Biochemist: The target is crossover junction endodeoxyribonuclease RuvC.

Its sequence is: MTLILGIDPGSRITGFGVVRETARGCEYVASGCIRTGNGPLHERLHVVFRSVREVIRTHGPTALSIEQVFMARNADSALKLGQARGAAIVAAMEEGLSVAEYTASQVKQAVVGTGGADKQQVQMMVMHLLKLTQKPQIDASDALAIALCHAHTQQSLVPHGLVGARRRGGRLRL

The starting minibinder is: ERFRVIKKTIGKYDVNFYIELEKDEDGKEIVVVNMLMINKKTGKGKFGKETYEGKSFDEVVEEIESLQ

In silico complex, binder last:
């Protein structure tokens, strides 16, 4: 039905994931990482733009799902992240995609059922929901989660994640 | 072979086992098993993690495959 591109932006590594939204759930289409190299930032941003455009032209998504910048470790990292994020958005807009933005907490809530999930839990849910038996690279896994977040938001206003319990203190509870 | 997914039904749960060979801080091989356990009746899930020292990847896989 609908093809959704998820982007986990980064100035050195940007994750992408493409899922197909169907009436029965989501199907895996593609995922991977855009590695921008060791050049100056403006060249790395150009790699992000060109590569996202290529992913769009290859797979034909109609919607971009992208994570909001909320907190960063330092100001330099926040600026570079924001610029990489902007390059990805502009690539999607040039190709006519709709754009939806989600916080990290929204992505975790939609995929895992709790806004406090760790990256391992997110990855396990991504693999479960998309029926993967090989572990995606972490940035690709995060991008798939971002795409799944949009799909779940489109299908339901209430998250349908398979985990209803919160994990606290390293222990799950049912 | 450094990573395996095993799915089993154990009691009231459908369990996905994610088995991975890792190294600790001293370079010693350990086997880490992350679990997604989904209650068959409620659809609610929970997470688990176990770490095995002194067992090989294949030994841990075999133990998990034998669970009832």
């Amino acid at each position: 039905m609908t093809l959704i591109l998820g982007i986990d932006p980064g100035s050195r590594i940007t994750g992408f994931g493409v899922v197909r939204e169907t009436a029965r759930g989501c199907e895996y289409v593609a995922s991977g990482c855009i590695r921008t190299g060791n050049g100056p930032l403006h060249e790395r941003l150009h790699v992000v733009f060109r590569s996202v455009r290529e992913v769009i032209r290859t797979h034909g998504p109609t919607a971009l799902s992208i994570e909001q910048v909320f907190m960063a470790r330092n100001a330099d990292s926040a600026l570079k992240l924001g610029q990489a994020r902007g390059a990805a958005i502009v690539a999607a807009m040039e190709e006519g995609l709709s754009v939806a933005e989600y916080t990290a907490s929204q992505v975790k809530q939609a995929v895992v059922g709790t806004g406090g999930a760790d990256k391992q839990q997110v990855q396990m849910m991504v693999m479960h929901l998309l029926k993967l038996t090989q572990k995606p690279q972490i940035d690709a896994s995060d991008a798939l989660a971002i795409a799944l977040c949009h799909a779940h938001t489109q299908q339901s206003l209430v998250p349908h994640g398979l985990v209803g319990a919160r994990r606290r203190g390293g222990r799950l509870r049912l | 072979e450094r990573f395996r997914v095993i799915k089993k039904t154990i009691g009231k749960y459908d369990v996905n086992f994610y088995i991975e060979l890792e190294k600790d801080e001293d370079g010693k091989e350990i086997v880490v098993v992350n679990m997604l356990m989904i209650n068959k009746k409620t659809g609610k899930g929970k997470f688990g993690k176990e770490t095995y020292e002194g067992k090989s990847f294949d030994e841990v896989v075999e133990e998990i495959e034998s669970l009832q």

Structural biologist: All structures and outcomes here are computed predictions, untested by experiment.

Biochemist: What do the binder mutations Glu20Trp and Lys46Val do in the first trial?

Structural biologist: Predicted binding is far weaker than for the starting design, which remains the incumbent. Glu20, on strand 2, forms a salt bridge with target Lys135, and Lys46, on strand 4, rests against target Leu174. The variant cannot be placed reliably. Losing the charge pair is a plausible cause, but either mutation could contribute.

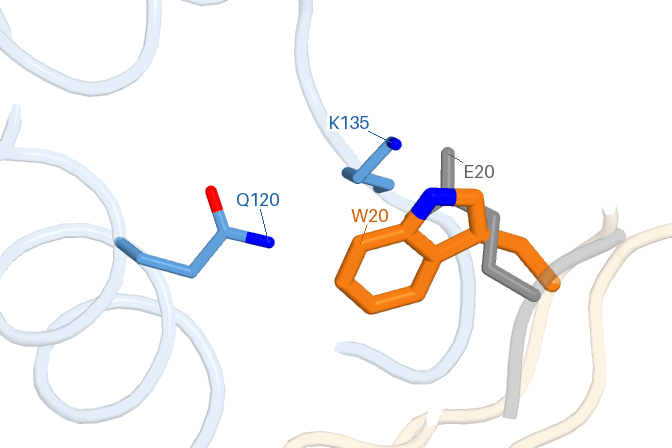
Glu20Trp overlaid on the earlier pose near target Gln120 and Lys135, with the old side chain gray, the new one orange and target residues blue. These views use one predicted model apiece and draw its polar contacts as dashes; the text follows the consensus of the predictions, so the two can differ.

Biochemist: What about Leu36Phe, on strand 3?

Structural biologist: It scores far below the incumbent. Leu36 fits against target Met125 and His128, whereas phenylalanine leaves the binding mode uncertain. Both are hydrophobic, so I suspect the ring is too bulky or rigid here.

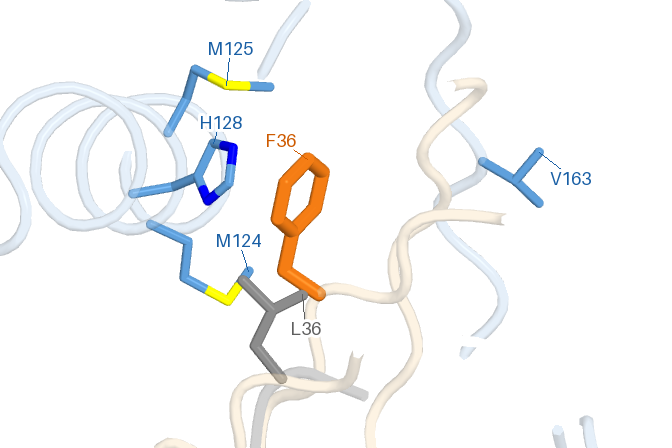
Leu36Phe beside target Met124, Met125 and His128.

Biochemist: And Leu36Gln with Phe47Glu?

Structural biologist: The pair is predicted to weaken binding greatly. Phe47, on strand 4, nestles against target Val112, Gln121, Met124 and Leu172. No dependable complex emerges, probably because two largely greasy contact sites now receive polar groups that are costly to bury.

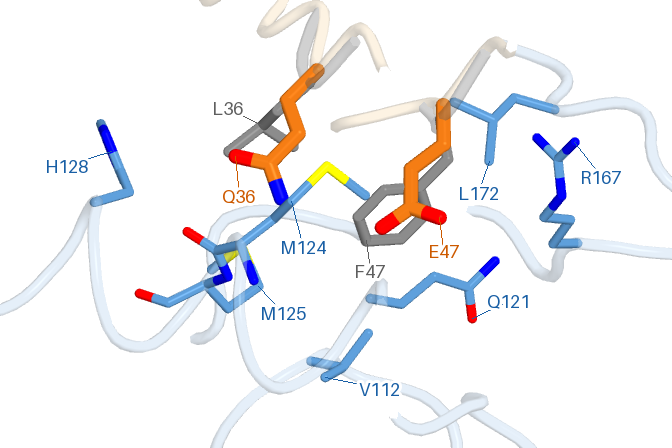
Leu36Gln and Phe47Glu overlaid on the earlier pose, near target Val112, Met124, Met125 and His128.

Biochemist: How do Met35Phe and Lys46Asp fare?

Structural biologist: They score below the incumbent. Met35, on strand 3, only grazes target Met124 and Leu172, while Lys46 lies against target Leu174. One mutation adds bulk, and the other shortens a side chain and reverses its charge. Without a trustworthy placement, I cannot say which matters.

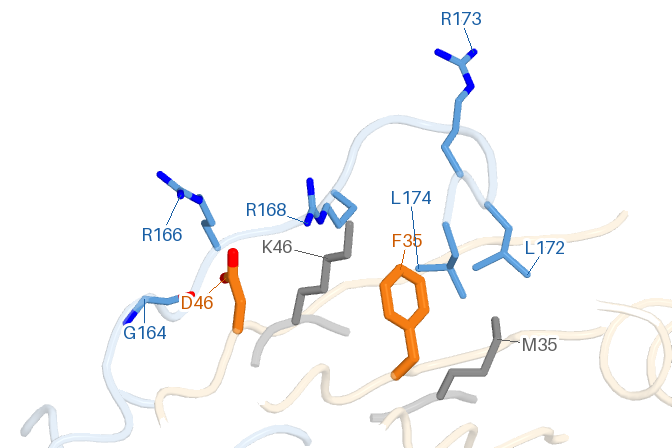
Met35Phe and Lys46Asp with target Leu172, Arg173 and Leu174.

Biochemist: What happens with Val5Glu and Phe47Met?

Structural biologist: Predicted binding is much weaker. Val5, on strand 1, touches target Thr133, and Phe47 covers the patch around target Val112. The variant's position is unresolved. Glutamate may be too polar, or flexible methionine a poor substitute for a flat ring.

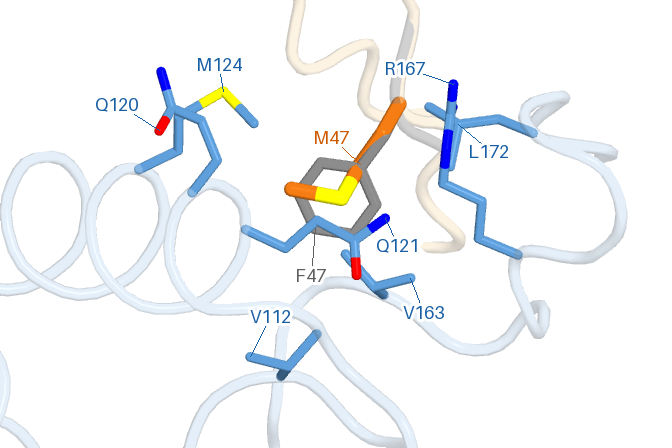
Phe47Met overlaid on the earlier pose, near target Val112, Gln121 and Met124.

Biochemist: And Glu20Ile alone?

Structural biologist: That scores far below the incumbent. Isoleucine cannot form the salt bridge to target Lys135, and no convincing arrangement results. As a single mutation, it suggests more directly that the acid matters.

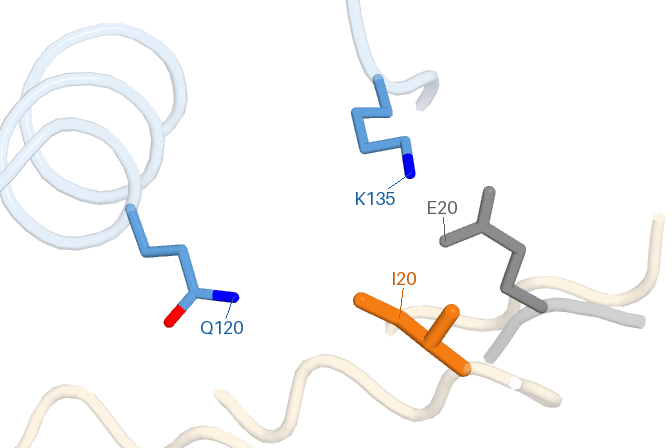
Glu20Ile near target Gln120 and Lys135.

Biochemist: What comes of Tyr18Phe with Glu63Ile?

Structural biologist: Predicted binding is stronger, and both mutations enter the incumbent. On strand 2, Tyr18 lies against target Met124 and Met127 and hydrogen-bonds to the Met124 backbone. Phenylalanine keeps the packing without that bond, and the binder shifts. Perhaps the hydroxyl does not repay the cost of shedding water. Position 63, on the binder's helix, has no lasting target contact either way, though it could still contribute.

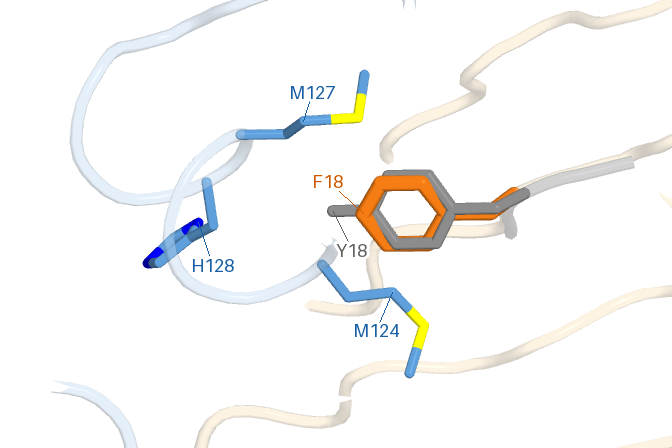
Tyr18Phe beside target Met124, Met127 and His128.

Biochemist: How about Asn34Asp and Glu50Phe?

Structural biologist: Together they are predicted to weaken binding. On strand 3, Asp34 keeps asparagine's contact with target Met124 and adds a hydrogen bond to target Gln120 as the binder moves. Position 50, on strand 4, makes no persistent contact before or after. These contacts do not explain the decline.

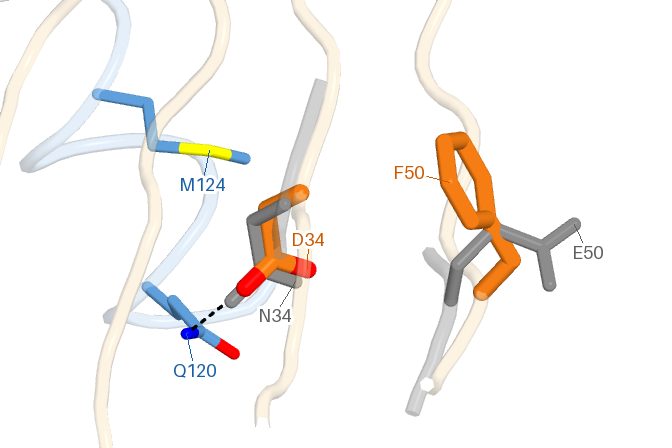
Asn34Asp and Glu50Phe with target Gln120 and Met124.

Biochemist: What does the trial of Phe3Tyr and Glu20Arg show?

Structural biologist: Predicted binding is far weaker. Phe3, on strand 1, leans on target Met127 and Lys135, the lysine that binder Glu20 pairs with. The variant has no reliable docking. Arginine would be expected to repel that lysine, although the added hydroxyl may also cost something.

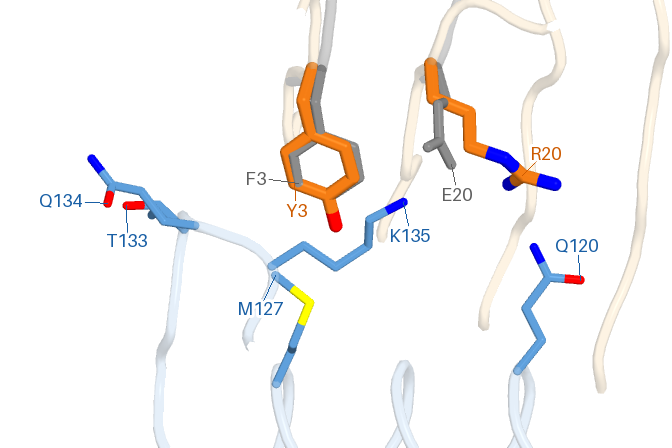
Phe3Tyr and Glu20Arg overlaid on the earlier pose, near target Met127 and Lys135.

Biochemist: And Ile38Leu with Phe47Leu?

Structural biologist: This variant scores far below the incumbent. Ile38, on strand 3, meets target His128, while Phe47 spans target Val112, Gln121 and Met124. With leucines, the complex becomes uncertain. Hydrophobicity alone seems insufficient, so shape probably matters at one or both sites.

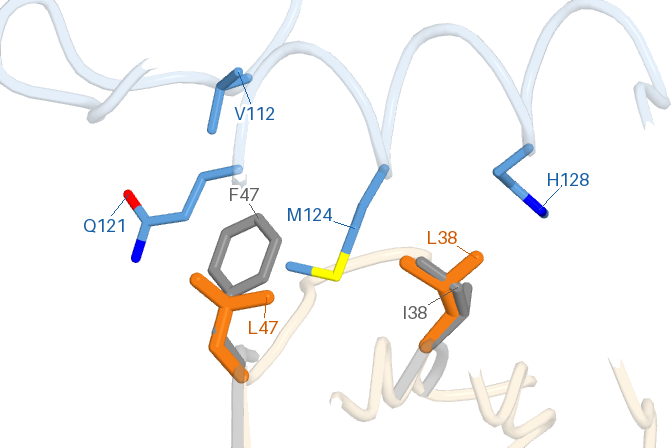
Ile38Leu and Phe47Leu overlaid on the earlier pose, near target Val112, Gln121, Met124 and His128.

Biochemist: What if Asn34Asp comes with Val15Thr?

Structural biologist: Predicted binding is essentially unchanged, so the incumbent stays. Asp34 again touches target Met124 and bonds to Gln120, and a shift brings binder Ile38 against target Met125. Neither residue at position 15, on strand 2, steadily engages the target. Extra contacts evidently need not help, and the earlier decline with Asn34Asp may owe more to Glu50Phe.

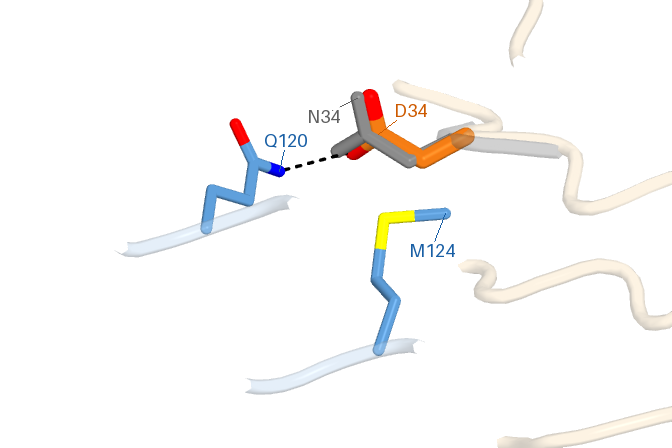
Asn34Asp beside target Gln120 and Met124.

Biochemist: How does Glu20Ser do?

Structural biologist: It is predicted to weaken binding. The salt bridge to target Lys135 disappears, the binder repositions, and serine finds no stable partner. It is presumably too short, besides lacking the charge.

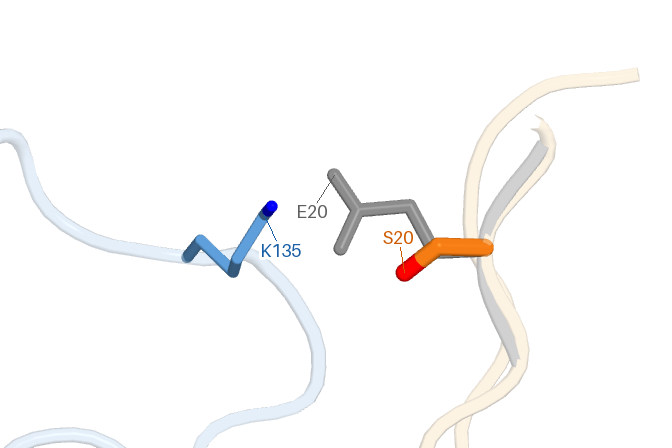
Glu20Ser near target Lys135, with the old binder overlaid on the new pose.

Biochemist: And Glu20Gln with Ile38Val?

Structural biologist: They score below the incumbent. In a shifted pose, Gln20 reaches target Lys135, but with a hydrogen bond replacing the salt bridge. The smaller Val38 still touches target His128. Lost charge fits the other results at position 20, though valine may share the blame.

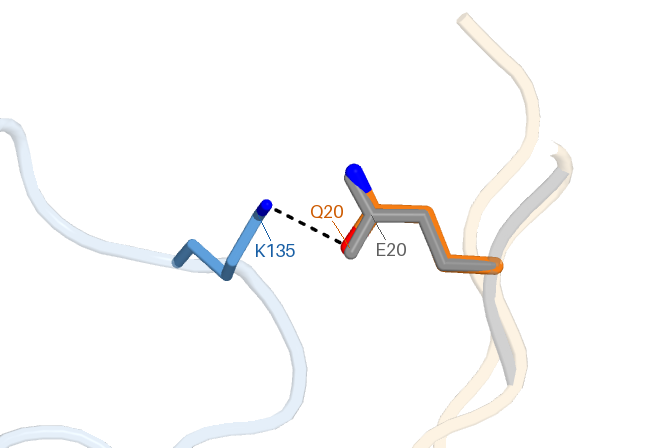
Glu20Gln near target Lys135, with the old binder overlaid on the new pose.

Biochemist: What about Glu20Asp with Phe47His?

Structural biologist: Predicted binding is much weaker, and the binder cannot be located with confidence. Aspartate keeps the charge but may fall short of target Lys135. Histidine offers a smaller, more polar ring to target Val112 and Met124. Either could be responsible.

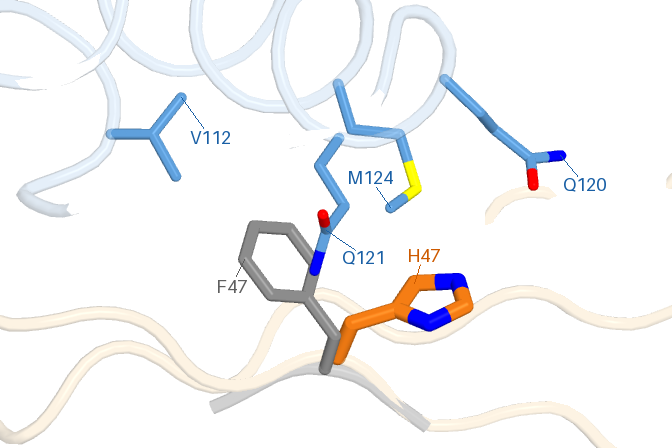
Phe47His among target Val112, Gln121 and Met124.

Biochemist: What does Asn16Asp do, on strand 2?

Structural biologist: It is predicted to strengthen binding and joins the incumbent. Both asparagine and aspartate hydrogen-bond to target His128, and the pose adjusts. A carboxylate of nearly the same size may accept that bond more strongly, especially if the histidine carries some positive charge.

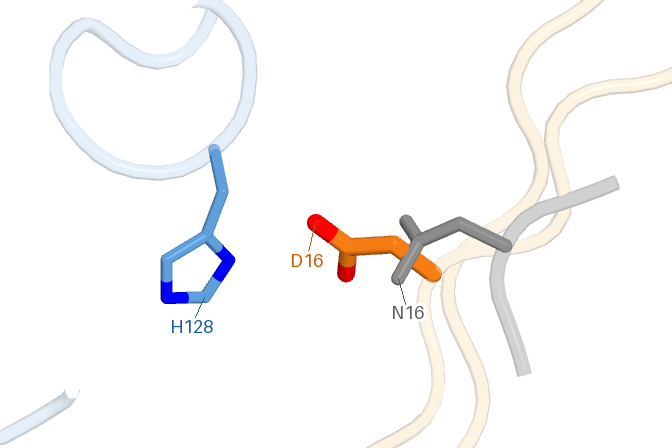
Asn16Asp beside target His128.

Biochemist: How do Phe3Tyr and Ile38Val fare together?

Structural biologist: Predicted binding is weaker. Tyr3 keeps target Lys135 but loses Met127, while Val38 retains target His128. As the binder moves, its Ile10, Phe17 and Leu36 pick up target Leu174, Leu172 and Met124, respectively. Those gains apparently fail to offset the lost methionine contact or the smaller side chain at 38.

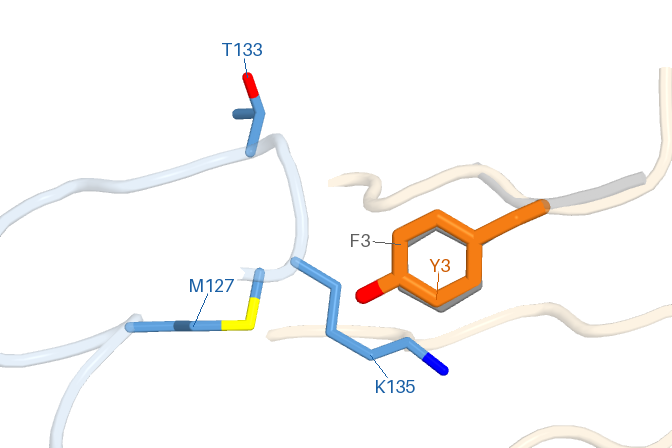
Phe3Tyr near target Met127, Thr133 and Lys135, with the old binder overlaid on the new pose.

Biochemist: And Phe18Val?

Structural biologist: It scores far below the incumbent. Phe18 bridges target Met124 and Met127, but valine reaches only Met124. The binder shifts, and its Phe3 gains target Gln134. I infer that spanning both methionines takes a large side chain.

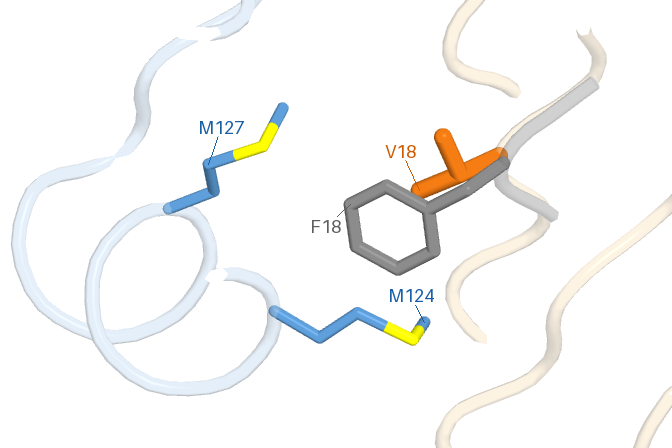
Phe18Val beside target Met124 and Met127.

Biochemist: What happens with Thr9Ser and Gly45Pro?

Structural biologist: Predicted binding is far stronger, making this the incumbent. Gly45, on strand 4, has no regular target contact, whereas proline settles against target Met125 in a shifted pose. It adds nonpolar surface and may stiffen the backbone. Position 9, on strand 1, has no consistent contact either way, so proline is the likelier cause, though the trial does not isolate it.

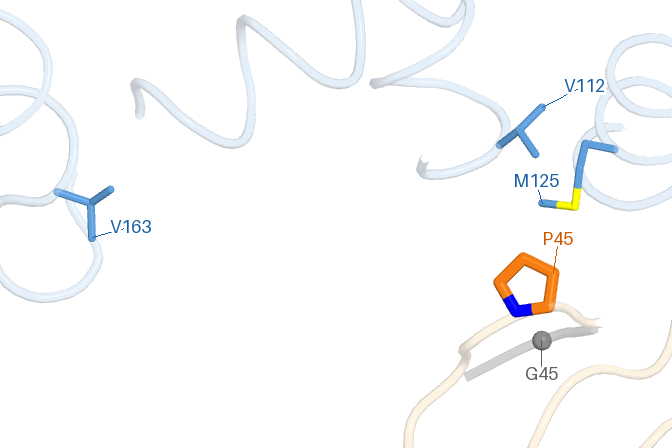
Gly45Pro near target Val112, Met125 and Val163.

Biochemist: Which design is best overall?

Structural biologist: That one, which scores far above the start and carries Thr9Ser, Asn16Asp, Tyr18Phe, Gly45Pro and Glu63Ile.

Its sequence is: ERFRVIKKSIGKYDVDFFIELEKDEDGKEIVVVNMLMINKKTGKPKFGKETYEGKSFDEVVEIIESLQ

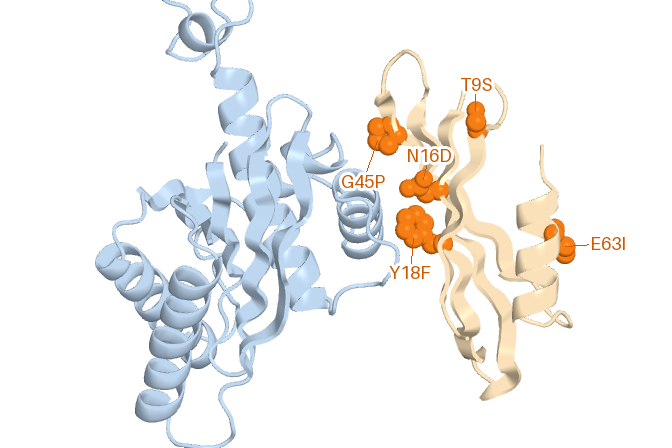
The final complex, with the target pale blue, the binder pale orange and side chains that differ from the start as orange spheres.

Biochemist: So what does this target want from a binder?

Structural biologist: The predictions favor strands that lay well-fitted hydrophobic side chains over the target's methionine-rich helical surface. Binder Phe18 spans target Met124 and Met127, Phe47 covers target Val112, Gln121 and Met124, and Phe3 meets target Met127 and Lys135. Leu36 fits against target Met125 and His128, with Pro45 also on Met125. Binder Val5 and Asn34 add packing on target Thr133 and Met124, respectively.

They also favor two binder acids: Glu20 for target Lys135 and Asp16 for target His128. They argue against removing the charge at 20, shrinking the ring at 18 to valine or putting phenylalanine at 36. Every replacement of Phe3, Ile38 or Phe47 also scores lower, although always alongside another mutation. Avoid judging a design by added contacts alone, since predicted binding seems to depend more on matching shape and charge.